# Side-chain swaps in an antibody Fv against a bdelloid ubiquitin-like protein

The starting design was an antibody Fv that could not be placed reliably on its target, a ubiquitin-like domain-containing protein from Bdelloidea. All structures and binding outcomes here were computed, and none was measured.

Target: MSSKMHFLKLQIQYGGDVNELILSTNSSDPTVQELQQHIEKQLNIPTEVQRIMFKGQNLHEKPEGKLRRYGITNASLIRVVGRKQPIRR

Starting design: VH: QVQLKESGPGLVAPSQSLSITCTVSGLLLKYTLINWVRQPPGKGLEWLGMIAYKGTTAYNSTLKSRLSISKDNSKSQIFLKMNSLQTIDDARYYCVRMNLLKDIFEYWGQGTLVTVSA VL: QAVVTQESALTTSPGETVTLTCRSSTGAGMDFYLTNWVQEKPDHLFTGLIGATSNRLPGVPARFSGSLIGDKAALTITGAQTEDEAIYFCALEYENDDVFGGGTKLTVL

Backbone model:
Amino acid sequence: MSSKMHFLKLQIQYGGDVNELILSTNSSDPTVQELQQHIEKQLNIPTEVQRIMFKGQNLHEKPEGKLRRYGITNASLIRVVGRKQPIRR
Amino acid sequence: QVQLKESGPGLVAPSQSLSITCTVSGLLLKYTLINWVRQPPGKGLEWLGMIAYKGTTAYNSTLKSRLSISKDNSKSQIFLKMNSLQTIDDARYYCVRMNLLKDIFEYWGQGTLVTVSA
Amino acid sequence: QAVVTQESALTTSPGETVTLTCRSSTGAGMDFYLTNWVQEKPDHLFTGLIGATSNRLPGVPARFSGSLIGDKAALTITGAQTEDEAIYFCALEYENDDVFGGGTKLTVL
Repeated sequence: MSSKMHFLKLQIQYGGDVNELILSTNSSDPTVQELQQHIEKQLNIPTEVQRIMFKGQNLHEKPEGKLRRYGITNASLIRVVGRKQPIRR
Repeated sequence: QVQLKESGPGLVAPSQSLSITCTVSGLLLKYTLINWVRQPPGKGLEWLGMIAYKGTTAYNSTLKSRLSISKDNSKSQIFLKMNSLQTIDDARYYCVRMNLLKDIFEYWGQGTLVTVSA
Repeated sequence: QAVVTQESALTTSPGETVTLTCRSSTGAGMDFYLTNWVQEKPDHLFTGLIGATSNRLPGVPARFSGSLIGDKAALTITGAQTEDEAIYFCALEYENDDVFGGGTKLTVL
């Protein structure tokens, strides 16, 4: 029995830029850790230096936390702080 | 109790390299960044770079070609190397622990004075 | 690159409330940054006060608070004391750099 893929479109504010991130997961309620992993892949910001905020809430403090409990839905604007790693090398 | 102590050479000849060691005692935390910051005499603070627990580094964008930060976890030491020093690099150099979960520069070393003299 | 601006100097009196501010030159409001506040006392004694805009480090007196006021981050000292005479730096992370403000010299007379 194949698992259902779920897609959550988020707007990631990083510095002065807003980037669309598509969170694809096997769960209808993904975790902060899953969000961190997608941010690392798309923005090249290692999870260990990510700070993630939504409506005054610090998500990175609880990586196992579920995104829906923070009120995150499609098109939610999430603020990310963290240093990018150089691509290659 | 967390303590940080910088150890450096004091005097450096122009165009030579600087090496400073930060020795950290006390708590070892996964969400720890060790930052390097300097303060030239009578001036403000300038961030130099950082190293995270798993080895992620970042450097001041205007200085990055001259900087290298590394660590030895078995000795609880963090190293700053800076190349091609000139008199504009005169400063007190600090290592600073940041707790990423609270995002706060919580513990500062006493700093080590570095003077570049002809 | 980002420039972080603070008042160069402020004067207050014991028991008064004083607010120090911190502003970036970027196009984003200060609510998009995690702001740190650091105190410098003689001789080169640095102490962290506030992280993530409003989180006070344990052991820092309760009279210190961090907040947002308009487009600025703010450090408020409610009931200033003579030992609060110091230089106060704010800092934020912008792209790959931490950027410190120039520091505010607070005089308590």

Residues are numbered sequentially along each chain, not by an antibody scheme. Each mutant was built on and compared with the best design so far, called the template.

## Light-chain Phe32 to Leu

Leucine at this CDR-L1 position was predicted to be helpful, and the mutant became the template. The Fv now took a defined pose, with the Leu32 backbone hydrogen-bonded to Arg79 on a target strand. Any residue has that backbone, so the smaller side chain may simply have let the loop approach.

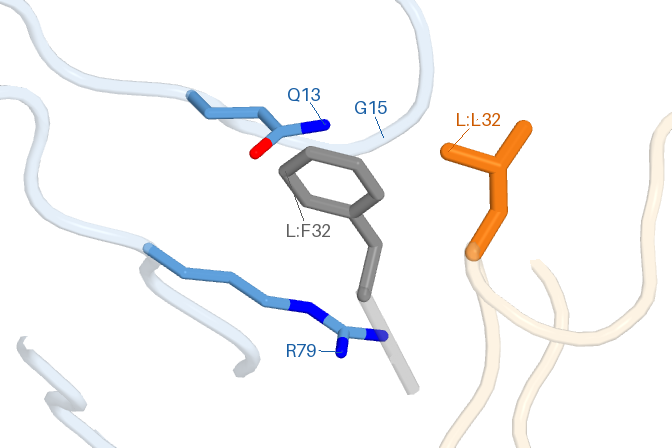
Light-chain Phe32 (old, gray) to Leu (new, orange), with target Gln13, Gly15 and Arg79 in blue. Only one of the repeated predictions is pictured each time, with dashes for its possible hydrogen bonds; some don't hold up in repeat predictions, and the text doesn't count them.

## Heavy-chain Tyr31 to Leu, light-chain Asp97 to Glu

These swaps in CDR-H1 and CDR-L3 were predicted to be harmless but no improvement, and the template stayed. Heavy-chain Tyr31 had grazed target His60 and Pro63, while leucine grazed only His60. Either acid at light-chain 97 merely brushed target Arg83. Both positions appeared peripheral, and contact shifts elsewhere brought no net benefit.

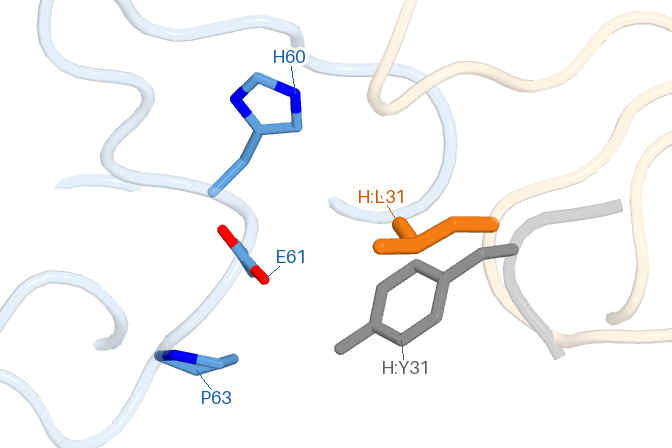
Heavy-chain Tyr31 to Leu, with target His60, Glu61 and Pro63.

## Heavy-chain Leu29 to Phe, light-chain Asp31 to Glu

The prediction for this CDR-H1 and CDR-L1 pair was helpful, and both swaps were carried forward. Neither residue at heavy-chain 29 made lasting contact with the target, and light-chain Glu31 kept the aspartate's backbone hydrogen bond to target Arg79. The contacts did not explain the gain.

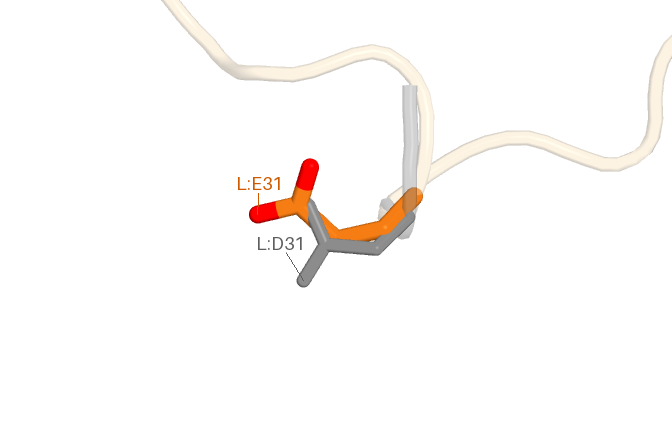
Light-chain Asp31 to Glu, with no target residue near enough to draw.

## Heavy-chain Tyr53 to Asn, light-chain Leu34 to Phe

Together these swaps were predicted to be very harmful, leaving no reliable pose. In the template, heavy-chain Tyr53 in CDR-H2 made a backbone hydrogen bond to target Glu48, and light-chain Leu34 in CDR-L1 rested against target Val81. A ring may have crowded that hydrophobic contact, although either swap could have been responsible.

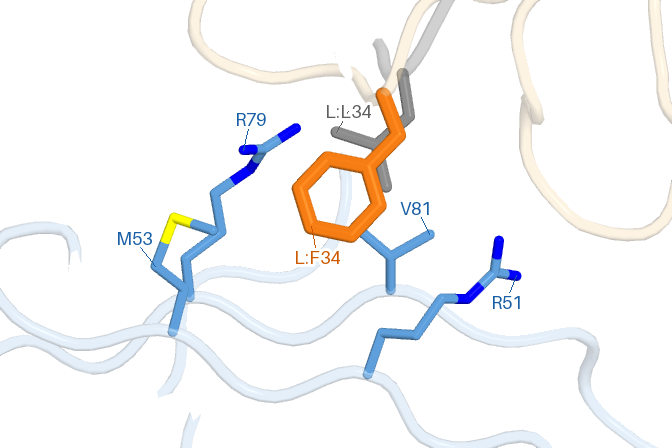
Light-chain Leu34 to Phe, with target Arg51, Met53, Arg79 and Val81.

## Light-chain Tyr33 to Arg and Glu95 to Trp

This CDR-L1 and CDR-L3 mutant carried changes predicted to be harmful. Arg33, like the tyrosine, only skimmed target Arg79, but brought a like charge near it. Trp95 lay against target Tyr14 and Gly15, whereas the glutamate had brushed target Arg83. Meanwhile Arg83 lost its packing with heavy-chain Met50 and a hydrogen bond from light-chain Glu93, which may have outweighed the new contact.

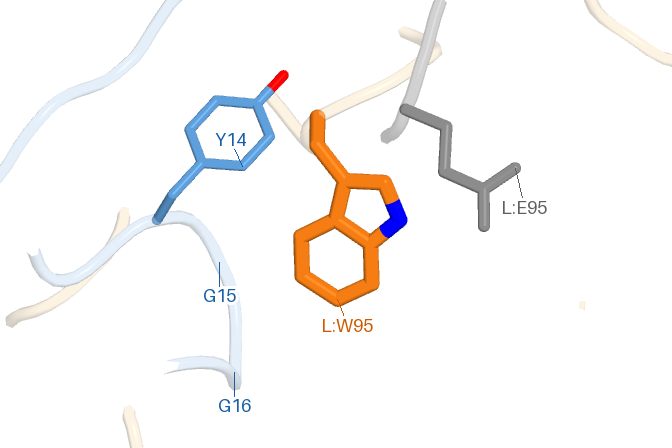
Light-chain Glu95 to Trp, with target Tyr14, Gly15 and Gly16.

## Heavy-chain Gly55 to Leu and Thr56 to Ile

Making these CDR-H2 residues hydrophobic was predicted to be severely harmful, and the pose became uncertain. Thr56 had nestled against target Pro46, Glu48 and Val49, hydrogen-bonding to Glu48 through both backbone and side chain. Isoleucine lacks the necessary hydroxyl. Gly55 had hardly reached Glu48, but may have allowed a turn that leucine strained.

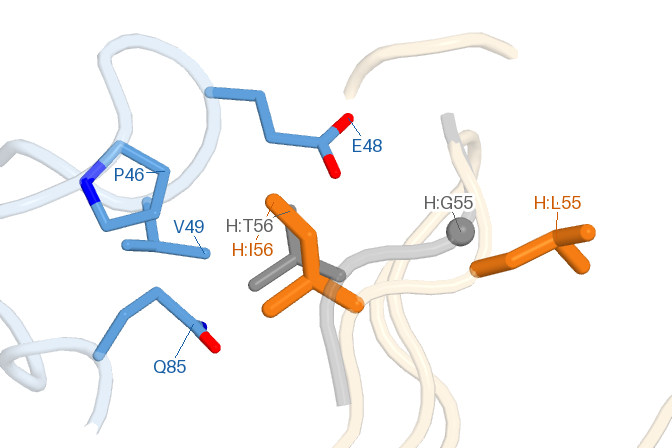
Heavy-chain Thr56 to Ile and Gly55 to Leu, with target Pro46, Glu48, Val49 and Gln85.

## Heavy-chain Tyr53 to Gly, light-chain Asp97 to Lys

A strongly harmful effect was predicted for these swaps. Heavy-chain Gly53 lost the tyrosine's backbone hydrogen bond to target Glu48, perhaps because glycine loosened the loop. Light-chain Lys97 still only brushed target Arg83, now with a like charge. New packing of light-chain Glu93 against target Val81 and Gly82 did not compensate.

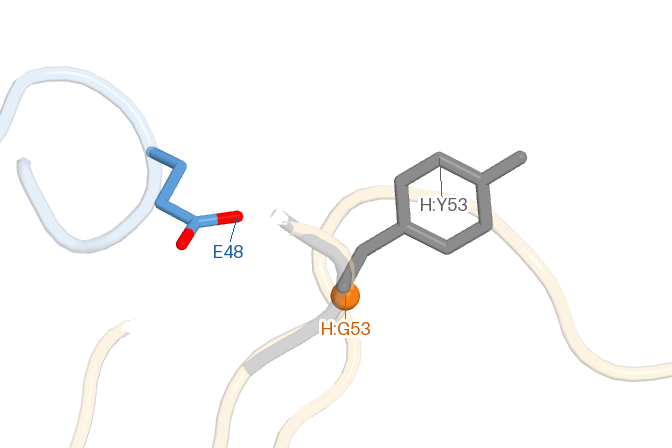
Heavy-chain Tyr53 to Gly, with target Glu48.

## Heavy-chain Leu33 to Arg, light-chain Leu32 to Phe

Arginine in CDR-H1 with phenylalanine restored in CDR-L1 was predicted to be very harmful, and no dependable pose remained. Heavy-chain Leu33 had sat at the edge of target Arg83, where another arginine could be repelled. Light-chain Phe32 replaced the leucine whose backbone bonded to target Arg79, undoing the swap that first gave a pose.

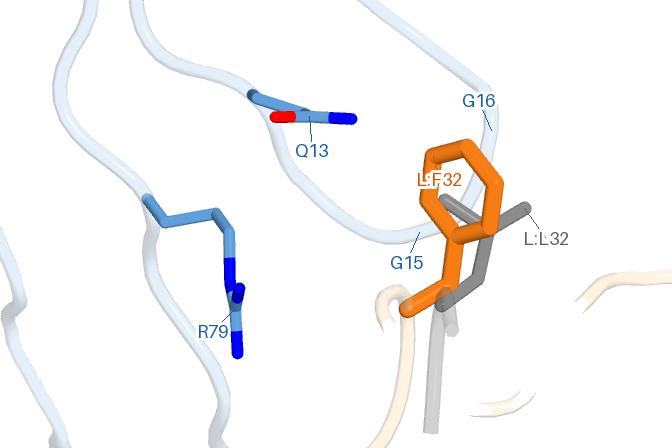
Light-chain Leu32 to Phe, with target Gln13, Gly15, Gly16 and Arg79.

## Heavy-chain Leu33 to Ile and Leu101 to Phe, light-chain Leu32 to Tyr

The three swaps were predicted to be harmful overall. Heavy-chain Ile33 grazed target Val49 instead of Arg83. In CDR-H3, Phe101 kept the leucine's contact with target Glu61, adding packing against target His60 and a backbone hydrogen bond to target Asn58. Light-chain Tyr32 leaned on target Gln13 but lost the backbone bond to Arg79. The added contacts brought no advantage, and a ring at light-chain 32 again accompanied a setback.

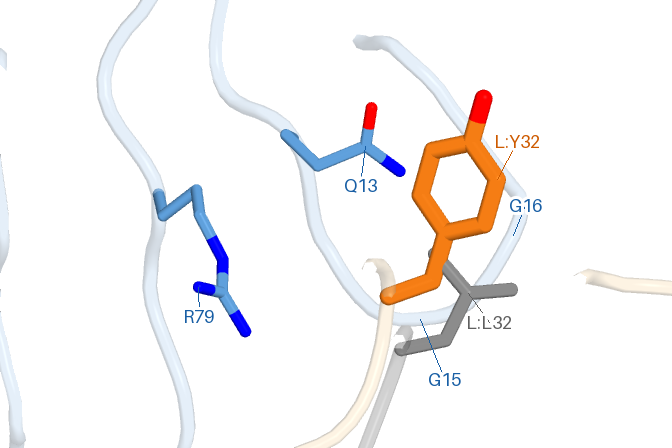
Light-chain Leu32 to Tyr, with target Gln13, Gly15, Gly16 and Arg79.

## Heavy-chain Asp103 to Thr, light-chain Leu34 to Asp

Removing an acid from CDR-H3 while adding one to CDR-L1 was predicted to be harmful. Heavy-chain Thr103 replaced a salt bridge to target Arg51 with a hydrogen bond and packing. Light-chain Asp34 formed salt bridges with target Arg51 and Arg79 but gave up the leucine's contact with target Val81. Backbone bonds to target Glu48 and Arg83 also disappeared. Charge pairing may not have repaid the cost of burying an acid beside valine.

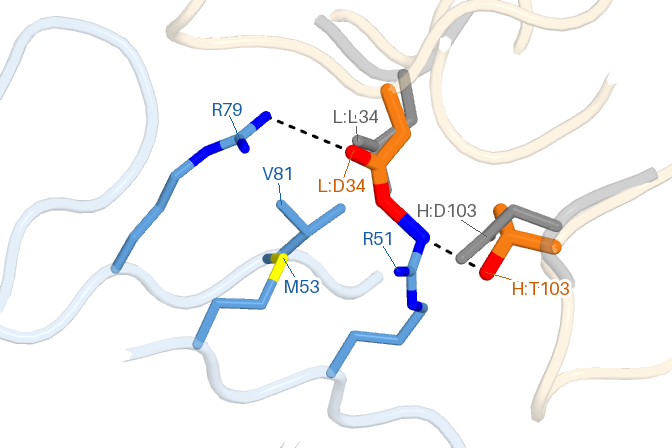
Light-chain Leu34 to Asp and heavy-chain Asp103 to Thr, with target Arg51, Met53, Arg79 and Val81.

## Heavy-chain Leu100 to His, light-chain Leu32 to Gln and Glu93 to Tyr

This combination was predicted to be highly harmful, and the Fv could no longer be placed with confidence. Heavy-chain Leu100 in CDR-H3 had lain against target Val49 and Arg51, and light-chain Leu32 had bonded to target Arg79. Light-chain Glu93 in CDR-L3 had formed salt bridges with target Arg51 and Arg83, which tyrosine cannot do. That loss was a plausible cause, though it was not isolated.

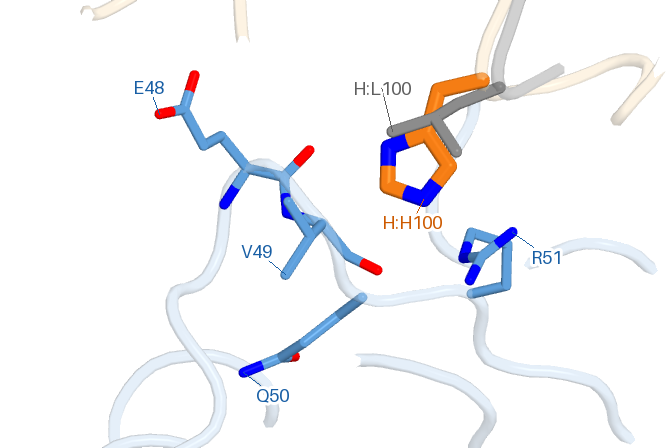
Heavy-chain Leu100 to His, laid onto the template's pose, with target Glu48, Val49, Gln50 and Arg51.

## Heavy-chain Leu33 to Glu and Asp103 to Asn, light-chain Asp98 to Ser

These swaps were predicted to be very helpful, and all entered the template. Heavy-chain Glu33 formed a salt bridge with target Arg83, which leucine had only grazed. Heavy-chain Asn103 and light-chain Ser98, in CDR-L3, replaced salt bridges with hydrogen bonds to target Arg51 and Arg83, respectively. Heavy-chain Leu101 gained a backbone bond to target His60, while light-chain Leu32 traded its Arg79 bond for packing against target Gln13. Neutral partners may have eased the crowding of acids around the arginines, but no single swap could be credited.

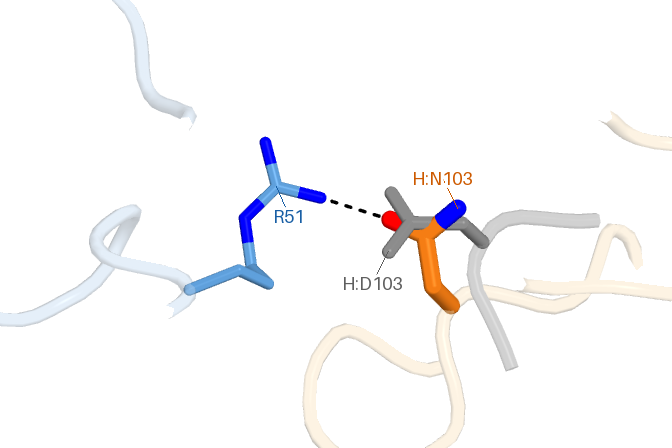
Heavy-chain Asp103 to Asn, with target Arg51.

## Heavy-chain Ile104 to Tyr, light-chain Ala28 to Val

Enlarging these CDR-H3 and CDR-L1 residues was predicted to be severely harmful, with no reliable pose left. Neither original residue had consistently touched the target, so the contacts offered no explanation. A disturbance of loop shape within the Fv was one possibility.

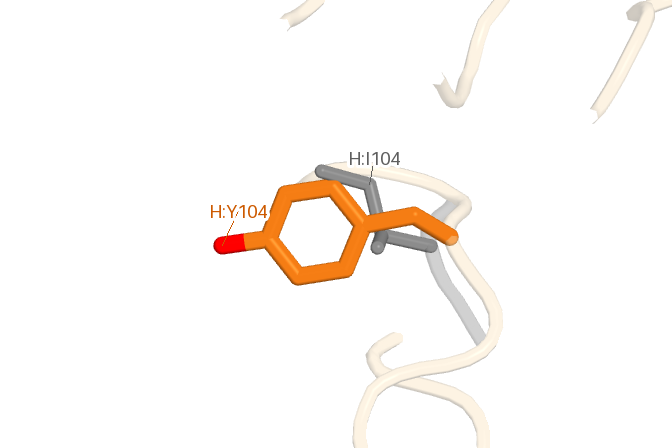
Heavy-chain Ile104 to Tyr, laid onto the template's pose, with no target residue near enough to draw.

## Heavy-chain Tyr53 to Phe and Leu100 to Met

Though conservative, these swaps were predicted to be harmful. Phe53 kept the backbone bond to target Glu48, and Met100 still lay against target Val49 and Arg51. The losses came elsewhere: heavy-chain Glu33 parted from target Arg83, light-chain Glu95 from target Gly15, and light-chain Asn96 from target Tyr14. This suggested a small shift across the interface.

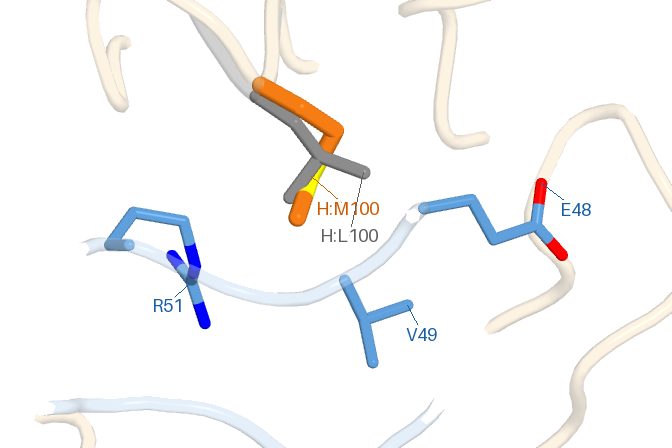
Heavy-chain Leu100 to Met, with target Glu48, Val49 and Arg51.

## Heavy-chain Met50 to Leu, Tyr53 to Arg and Asn103 to Glu

For this set the prediction was strongly harmful, and the pose was no longer defined. Met50 in CDR-H2 had pressed against target Arg83, Tyr53 had bonded to target Glu48, and Asn103 to target Arg51. Branched leucine might have fitted Arg83 poorly, or Glu103 might have crowded Arg51 with a longer, charged side chain.

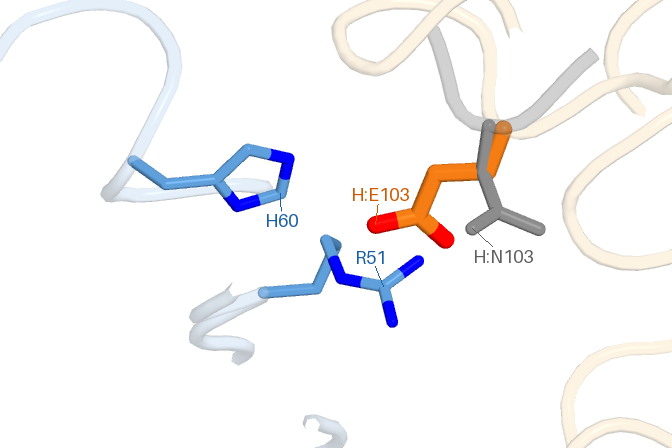
Heavy-chain Asn103 to Glu, laid onto the template's pose, with target Arg51 and His60.

## Heavy-chain Leu100 to Ile, light-chain Ala28 to Val

These aliphatic swaps were predicted to be helpful and were kept. Heavy-chain Ile100 held on to target Val49 but not Arg51, and light-chain Val28 remained out of steady contact. Heavy-chain Glu33 lost its salt bridge to target Arg83, so the contacts did not account for the improvement. Tolerance of Val28 here pointed to heavy-chain Tyr104 as the likelier problem in their earlier pairing.

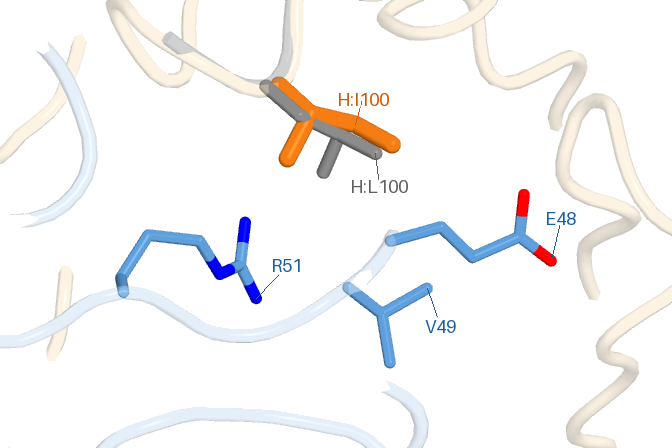
Heavy-chain Leu100 to Ile, with target Glu48, Val49 and Arg51.

## Heavy-chain Ile100 to Ser and Leu101 to Thr

Small polar residues at these CDR-H3 positions were predicted to be very harmful, leaving the placement uncertain. Ile100 had covered target Val49, while Leu101 had rested against Glu61 and made a backbone bond to His60, both in a target helix. Serine and threonine probably offered too little nonpolar surface to seat the loop.

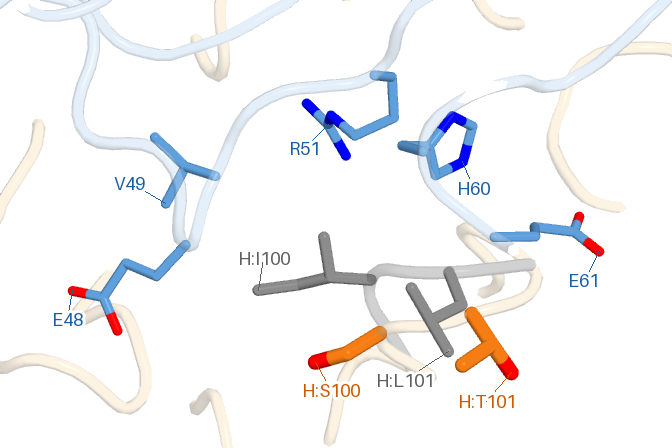
Heavy-chain Ile100 to Ser and Leu101 to Thr, laid onto the template's pose, with target Glu48, Val49, Arg51, His60 and Glu61.

## Heavy-chain Tyr53 to Arg and Leu101 to Arg

The paired arginines were predicted to be harmful. They kept the backbone bonds to target Glu48 and His60, but neither formed a salt bridge with the nearby glutamates. Arg101 lost the leucine's packing against target Glu61, heavy-chain Lys102 lost its salt bridge to that residue, and heavy-chain Ile100 left target Val49. The added charge seemed to unsettle CDR-H3.

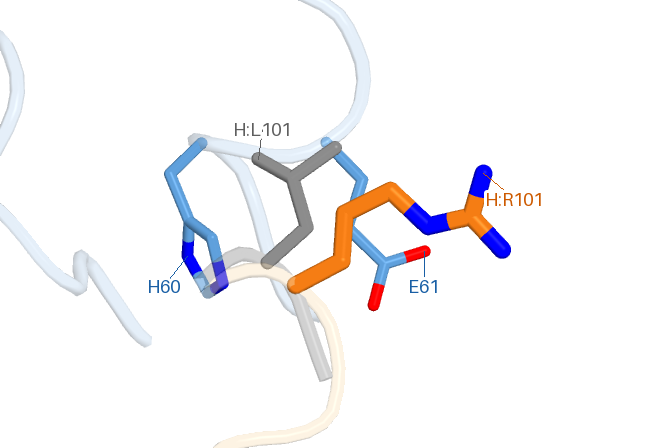
Heavy-chain Leu101 to Arg, with target His60 and Glu61.

## The final design and what the target favored

The best design carried heavy-chain Phe29, Glu33, Ile100 and Asn103 with light-chain Val28, Glu31, Leu32 and Ser98. It was predicted to be far better than the start, with a confidently modelled interface.

Final design: VH: QVQLKESGPGLVAPSQSLSITCTVSGLLFKYTEINWVRQPPGKGLEWLGMIAYKGTTAYNSTLKSRLSISKDNSKSQIFLKMNSLQTIDDARYYCVRMNILKNIFEYWGQGTLVTVSA VL: QAVVTQESALTTSPGETVTLTCRSSTGVGMELYLTNWVQEKPDHLFTGLIGATSNRLPGVPARFSGSLIGDKAALTITGAQTEDEAIYFCALEYENDSVFGGGTKLTVL

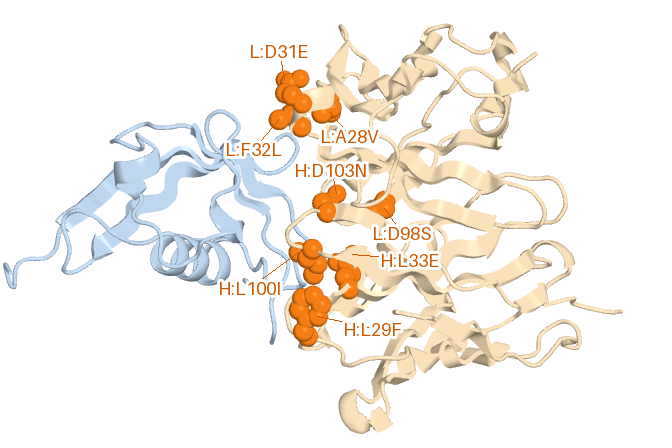
The final complex, with the target pale blue, the binder pale orange and side chains that differ from the start as orange spheres.

The predictions favored a mixed set of partners for target Arg51 and Arg83. Light-chain Glu93 supplied the charge, while heavy-chain Asn103 and light-chain Ser98 supplied neutral hydrogen bonds. Heavy-chain Trp47, Met50 and Ala58, along with light-chain Asn96, enclosed Arg83.

The target's Glu48 loop was best met by CDR-H2 backbone bonds and the small hydroxyl side chain of heavy-chain Thr56, with Tyr53 and Gly55 retained. Aliphatic residues were favored at heavy-chain 100 for target Val49, heavy-chain 101 for target Glu61, light-chain 34 for target Val81, and light-chain 32 for target Gln13. Heavy-chain Lys102 paired with target Glu61, and the light-chain Glu31 backbone held target Arg79.

The predictions argued against rings at light-chain 32, polar replacements for those aliphatic residues, extra positive charge near the target's arginines, and bulk at heavy-chain 104. Most of these lessons came from combined swaps and remain inferences. New salt bridges or added packing were not enough by themselves, particularly when existing contacts were lost.